User: The target is 50S ribosomal protein L7 from Lactobacillus: MHNRKKIINFLGLIQRAGKIVSGTDLVVSSIKTGKVKLVIIASDLSKATRQEIEALAQKKGLPIIDEFSELEISQAIGKTRKVLAVSDLGFSKAIQKKLNEGV

The starting nanobody, numbered sequentially, is: QVQLQESGGGLVQAGGSLRLSCAASGNTFSRHSMGWYRQAPGKEREFVAAISRDGRTNYADSVKGRFTISRDNAKNTVYLQMNSLKPEDTAVYYCASSAPLYWGQGTQVTVSS

The two are predicted to dock like this:
């Protein structure tokens, strides 16, 4: 079982390091230009918006995390957001490792 | 962590069918979105199909209506039913998990005319 709080706190660190892209439109454009290394979609995102983001990320072979609510994501980065992207490969790998450690 | 092993590939005549399987070992298979990708010689890997942990599916335009992805969480297995196969479907097919992103070793599918 992975530690949700550890991952949420790490997202805050990534945000402070300037490596979070947030908001649906900016995340979509960042995926298309190849800047994204991991996508985070709120678990309570609308079906239509989730499908759009998932399809783009899947086409690029990007990891997708969808386990956290909008509230959890927003608290982590200090902004109300439903969709995030991590723009740094090192941070992307570190998040994925933390998901493994939690299980 | 998750280890993924594909099976079910082979040689098939155009118009035929194959069913690929991807067995996952490790924990929490039911918590992952799973997908199939393929790579033909000399080409980049391309998306084929994905299925979320709650059963939502997504397909590449080139395979819609011909391929069906499904999952059996009790068996930790994802499937790709491939019908009406064409020579253009010839590729190595890879199973993948979402986050964390793990890749299988691949299974060869060859469609002859």
């Amino acid at each position: 079982m992975h530690n949700r709080k550890k991952i949420i706190n790490f997202l805050g660190l990534i945000q402070r390091a300037g490596k979070i892209v947030s908001g649906t439109d900016l995340v979509v454009s960042s995926i298309k230009t190849g800047k994204v290394k991991l996508v985070i979609i709120a678990s309570d995102l609308s079906k239509a918006t989730r499908q759009e983001i998932e399809a783009l990320a899947q086409k690029k072979g990007l990891p997708i995390i969808d386990e956290f609510s909008e509230l959890e994501i927003s608290q982590a980065i200090g902004k109300t957001r439903k969709v995030l992207a991590v723009s740094d490969l090192g941070f992307s790998k570190a998040i994925q490792k933390k998901l493994n450690e939690g299980v | 962590q998750v280890q993924l092993q594909e099976s079910g590939g082979g040689l098939v005549q155009a118009g035929g069918s194959l069913r690929l399987s991807c067995a996952a070992s490790g924990n929490t298979f039911s918590r992952h979105s799973m997908g199939w990708y393929r790579q033909a010689p000399g080409k980049e890997r391309e998306f084929v199909a994905a299925i979320s942990r709650d059963g939502r599916t997504n397909y590449a335009d080139s395979v819609k209506g011909r391929f069906t992805i499904s999952r059996d969480n009790a068996k930790n297995t994802v499937y790709l039913q491939m019908n009406s196969l064409k020579p253009e479907d010839t590729a190595v097919y890879y199973c993948a998990s979402s986050a964390p992103l793990y890749w299988g070793q691949g299974t060869q599918v060859t469609v002859s005319s």

Reply: All structures here are predicted, and each effect on binding is computed from a model's assessment of the interface.

User: What do H32N, R56G and S98R do together? Binder H32 has no steady contact, S98 grazes target P63 and I64, and R56 forms a salt bridge with target E54 while lying against the like-charged R50.

Reply: This mutant scores below the starting design, and its pose shifts. N32 and G56 make no steady contact, while R98 hydrogen-bonds to the backbone of target L62 and I64. No single substitution can be blamed.

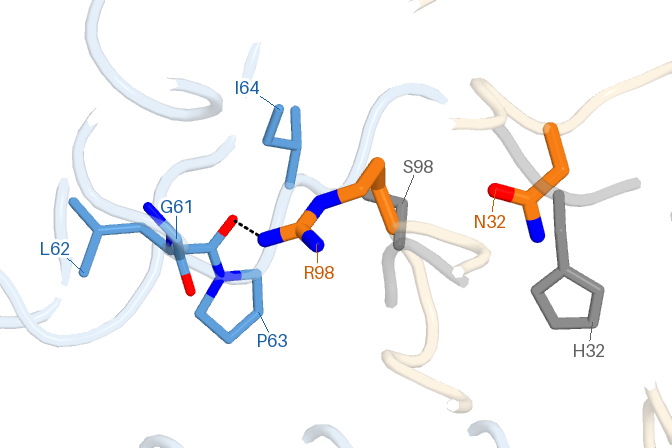
S98R and H32N with target G61 to I64, showing old side chains in gray, new ones in orange and target residues in blue. These views use one predicted model apiece and draw its polar contacts as dashes; only those that persist from model to model count as bonds in the text.

User: What about R31I, R56K and P100S? Binder R31 bonds with target H2 and E67, R56 pairs with target E54, and P100 rests on target L99 and N100.

Reply: They score far below the start, with no reliable pose. Losing R31's polar bonds or the proline's rigidity could matter, but the effects cannot be separated.

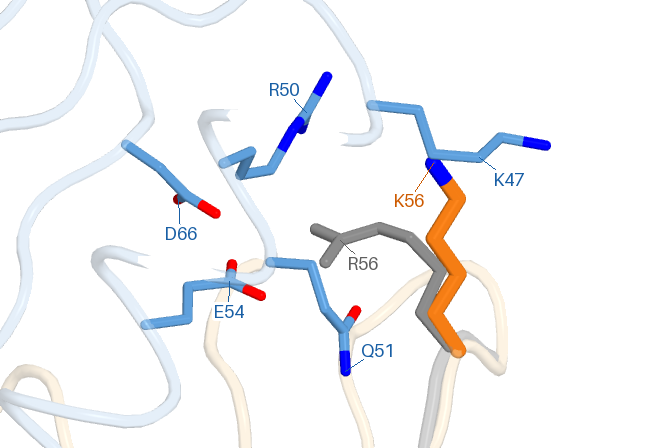
R56K, overlaid on the earlier pose, near target R50, Q51 and E54.

User: And H32Y alone, where the CDR1 histidine has no steady partner?

Reply: It scores about level with the start. Y32 only brushes target N100, apparently too lightly to matter.

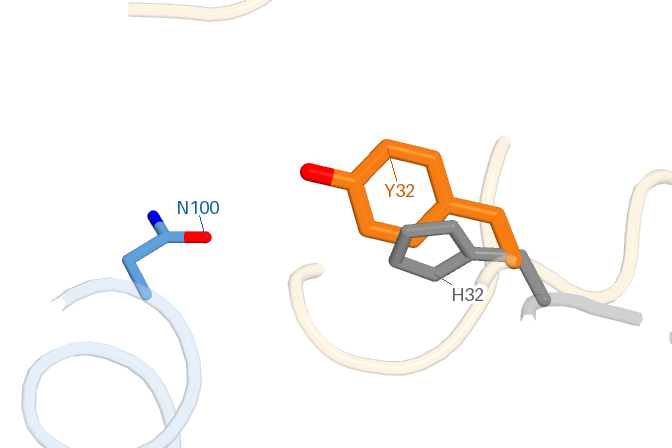
H32Y with target N100.

User: Binder R53, in CDR2, forms a salt bridge and a backbone hydrogen bond with target D66. How does R53I fare?

Reply: Below the start. I53 finds no steady contact and the pose moves, suggesting that the charge pair helps position the nanobody.

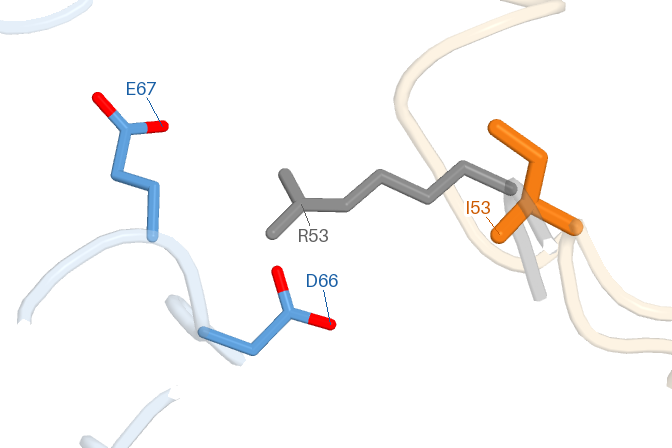
R53I with target D66 and E67.

User: Does R56L matter, given the arginine's contacts with target E54 and R50?

Reply: The score barely changes, so the start remains the current lead. L56 lies against target K47, R50 and Q51. New packing and relief from charge repulsion may offset the lost salt bridge.

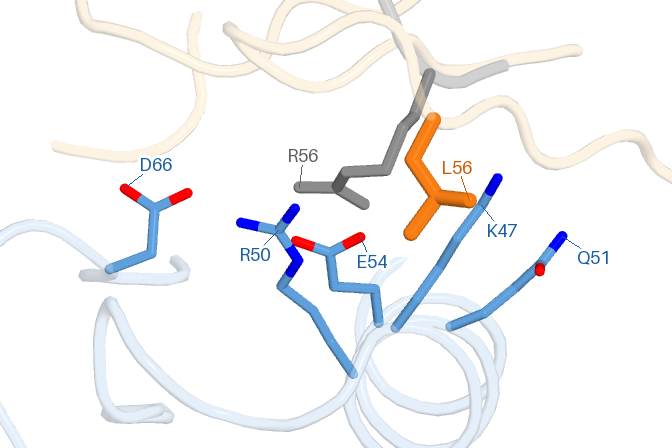
R56L with target K47, R50, Q51 and E54.

User: What about S98W in CDR3, where the serine grazes target P63 and I64?

Reply: That mutant scores far below the current lead and has no dependable pose. Tryptophan may be too bulky beside this target loop.

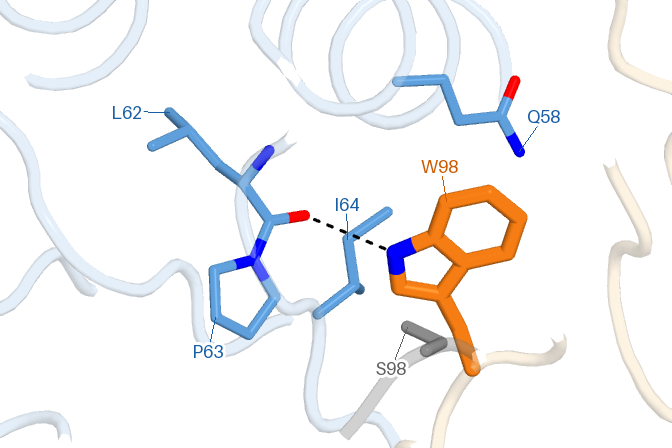
S98W with target Q58, L62, P63 and I64.

User: Suppose R56H, S98Q and A99G come together. Binder R56 contacts target R50 and E54, S98 skims the target loop, and A99 packs against target I64 and I65.

Reply: The mutant scores above the start and becomes the current lead. H56 hydrogen-bonds to target Q51. Q98 rests on target Q58 and hydrogen-bonds to the L62 backbone, while its own backbone pairs with that of I64. G99 makes only light contact. The new bonds plausibly help, though the credit belongs to the trio.

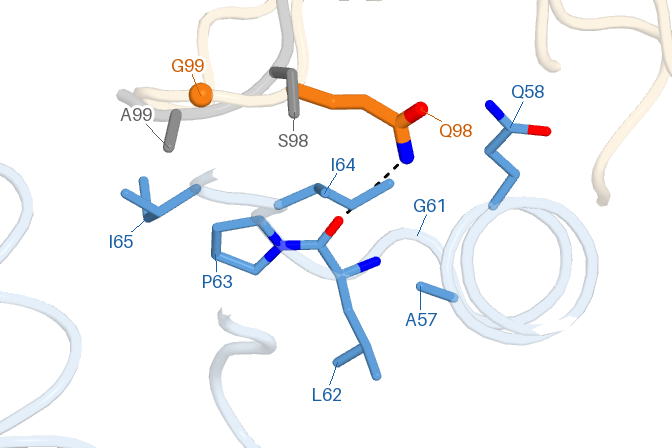
S98Q and A99G with target Q58, L62, I64 and I65.

User: From there, what does Q98V do to those contacts with target Q58, L62 and I64?

Reply: It scores below the current lead. V98 keeps the backbone pairing with target I64 and packs against it, but loses Q58 and L62. Valine is short and cannot donate a side-chain hydrogen bond, which probably explains the drop.

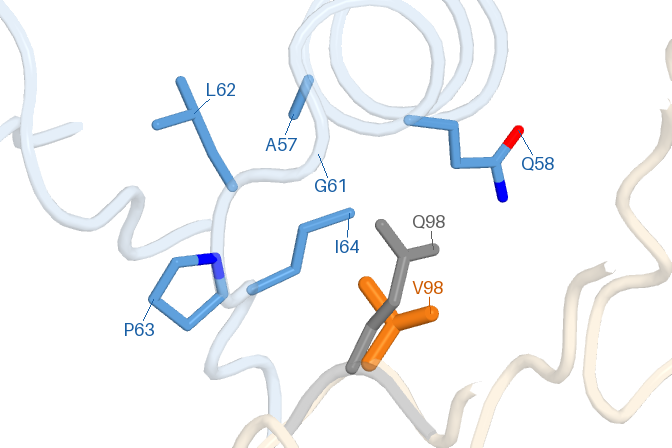
Q98V with target Q58, L62 and I64.

User: Binder A50, in CDR2, sits against target Q58. How does A50K do?

Reply: It falls far below the current lead, and no convincing pose emerges. A long, charged side chain probably cannot fit where the alanine's methyl group sits.

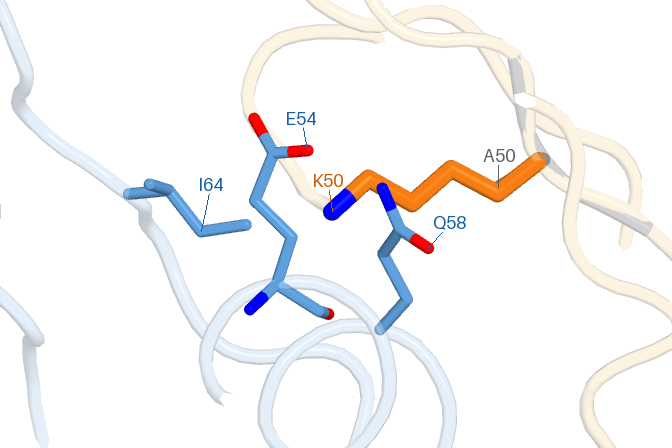
A50K, overlaid on the earlier pose, near target E54, Q58 and I64.

User: And N58R, G99P and L101F together? Binder N58 touches target A55, G99 grazes target I64 and I65, and L101 packs on target P63 with a backbone hydrogen bond to Q96.

Reply: These score far below the current lead, without a trustworthy pose. Proline restricts the CDR3 backbone and the other two add bulk, so any of them could be responsible.

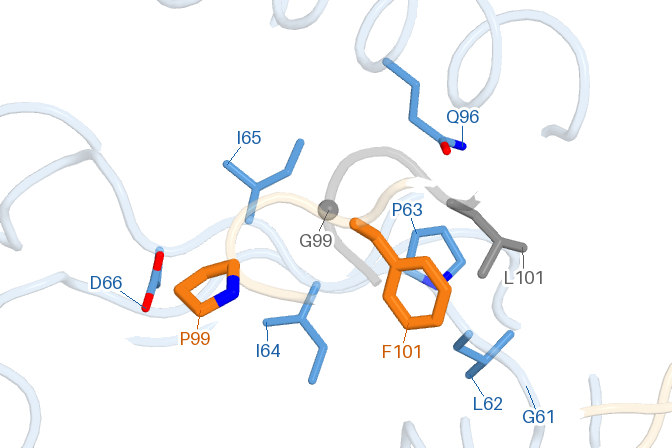
L101F and G99P with target P63, I64, I65 and Q96.

User: What about M34A in CDR1? The methionine has no steady target contact.

Reply: It scores above the current lead and takes its place. A34 makes no steady contact either, but binder S52 gains a hydrogen bond to target Q58. The effect seems indirect, perhaps because a smaller side chain lets the neighboring loops settle differently.

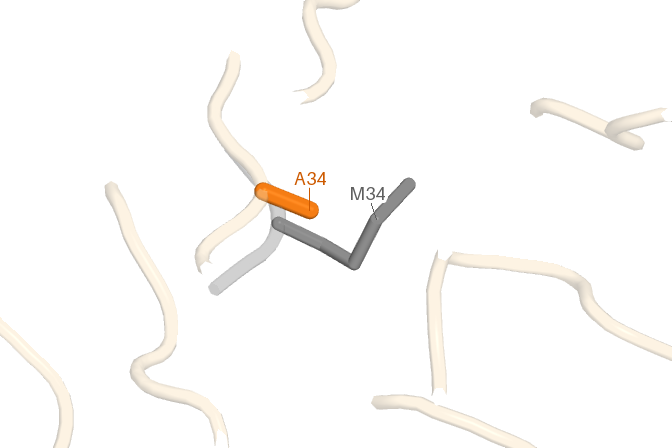
M34A, with no target residue close enough to be drawn.

User: Binder G99 now brushes target P63, I64 and I65. What happens with G99N?

Reply: The mutant scores below the current lead. N99 packs against target I64 and I65 and hydrogen-bonds to E67 and the I64 backbone. However, binder S33 loses its bond to target Q58, and binder P100 leaves target N100. The local gains seem to cost more elsewhere.

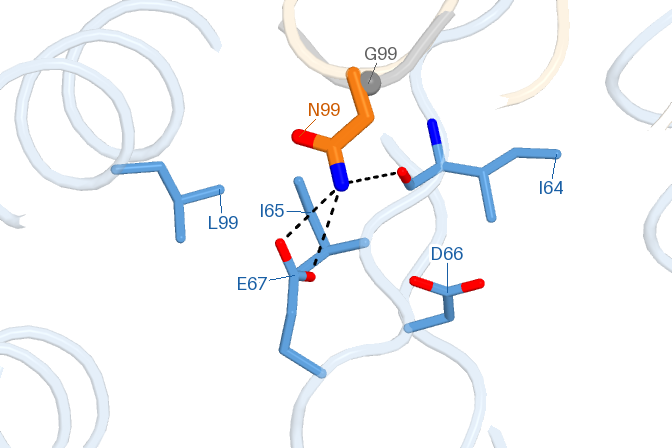
G99N with target I64, I65 and E67.

User: How about Q98W, replacing the glutamine that bonds to the backbone of target L62 and I64?

Reply: It lands far below the current lead. W98 keeps a bond to target L62 and packs against Q58, P63 and I64, but the backbone pairing goes. So do the bonds from binder S33 and S52 to target Q58, and from S52 to target E54. The ring probably crowds this network.

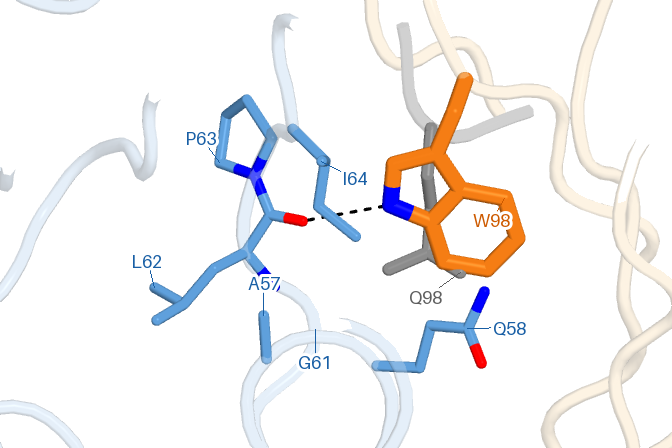
Q98W with target Q58, L62, P63 and I64.

User: What if H56Y, Q98G and G99A are combined? Binder H56 rests on target Q51, Q98 bonds to target L62 and I64, and G99 lightly touches target P63 to I65.

Reply: Together they score far below the current lead, in a shifted pose. Y56 still meets target Q51, and G98 and A99 contact target I64. Position 98's bond to L62 disappears, as do the target bonds of binder S33 and S52. Removing the glutamine may contribute, but it is not isolated here.

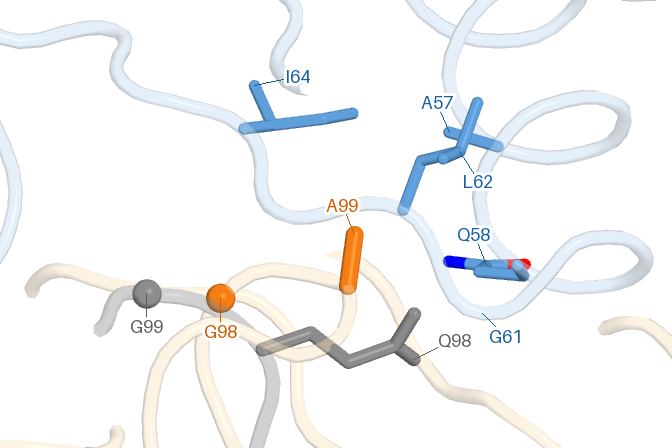
Q98G and G99A with target Q58, L62 and I64.

User: Binder N58 touches target A55 and hydrogen-bonds to target Q58. What does N58F do?

Reply: This one scores far below the current lead. F58 spreads over target Q51, E54 and A55, but its side chain cannot hydrogen-bond, and binder S33 and S52 lose their bonds too. Hydrophobic packing appears a poor substitute on this polar helix face.

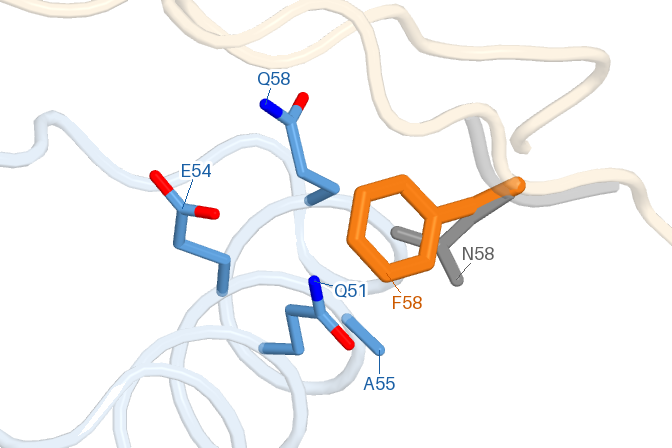
N58F with target Q51, E54, A55 and Q58.

User: And S33F, where the CDR1 serine hydrogen-bonds to target Q58?

Reply: It comes in below the current lead. F33 contacts target E54, I64 and D66, likely trading a hydrogen bond for an awkward position between two acidic side chains.

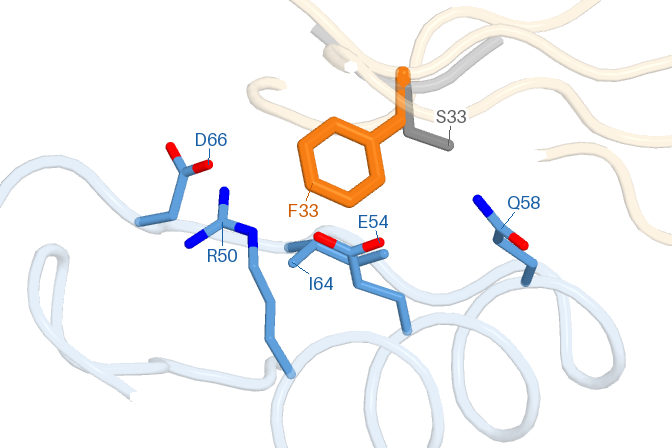
S33F with target E54, Q58, I64 and D66.

User: Q98E keeps the shape of the residue that bonds to target L62 and I64. How does it score?

Reply: Far below the current lead. E98 hydrogen-bonds to target Q58 instead, while binder S33 loses Q58 and binder Y37 loses target Q58 and G61. Charged glutamate cannot donate a hydrogen bond to a backbone carbonyl as glutamine can, a likely cause.

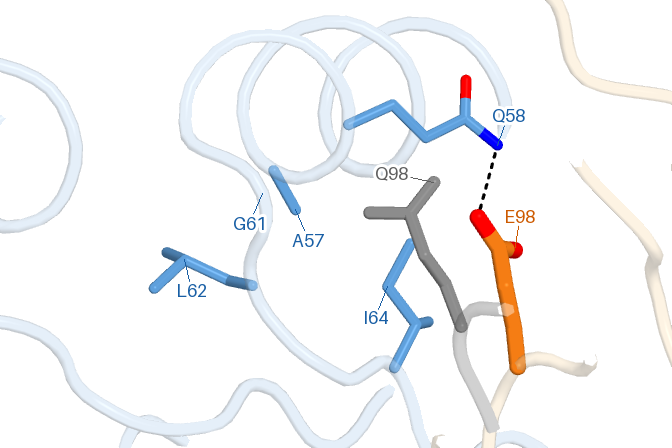
Q98E with target Q58, G61, L62 and I64.

User: What about P100H, where the CDR3 proline rests on target L99 and N100?

Reply: It scores roughly level with the current lead and is not kept. In a shifted pose, H100 lies along target G61 to P63, hydrogen-bonding to the backbone. Binder H32 gains a bond to target D66, while binder S52 loses both of its bonds. The gains and losses seem to cancel.

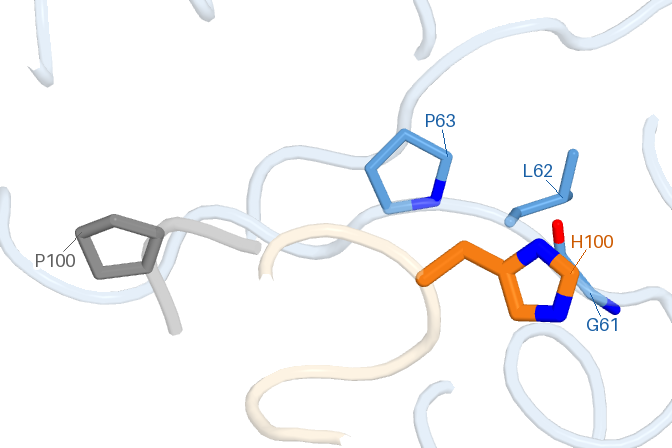
P100H with target G61, L62 and P63, with the old binder overlaid on the new pose.

User: Which design is best overall, and what does this target want?

Reply: The best carries M34A, R56H, S98Q and A99G. It scores far above the start, with a confidently predicted interface.

Its sequence is: QVQLQESGGGLVQAGGSLRLSCAASGNTFSRHSAGWYRQAPGKEREFVAAISRDGHTNYADSVKGRFTISRDNAKNTVYLQMNSLKPEDTAVYYCASQGPLYWGQGTQVTVSS

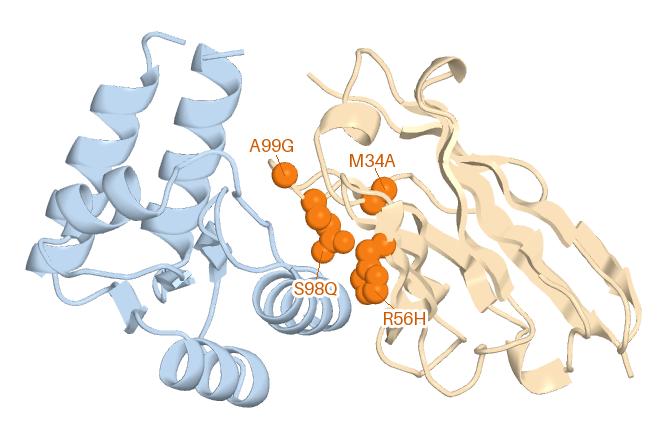
The final complex, with the target in pale blue, the binder in pale orange and the substituted side chains as orange spheres.

The predictions favor a compact polar network around target Q58. Binder S33, S52 and N58 hydrogen-bond to it, framework Y37 bonds to its backbone, and F47 and a small A50 pack against it. Binder R53 supplies a positive charge for target D66, while position 56 tolerates leucine or histidine beside target Q51. Behind the interface, alanine is preferred to methionine at binder position 34.

In CDR3, the predictions favor glutamine at 98, a slim, neutral hydrogen-bond donor for the target L62 backbone, followed by glycine. Binder P100, L101 and Y102 cover target P63, Q96, L99 and N100, although histidine is tolerated at 100.

In the binder, avoid phenylalanine at 33 or 58, lysine at 50, isoleucine at 53, asparagine at 99, and tryptophan, valine or glutamate at 98. Extra contacts tend not to improve predicted binding when they cost the hydrogen bonds around target Q58.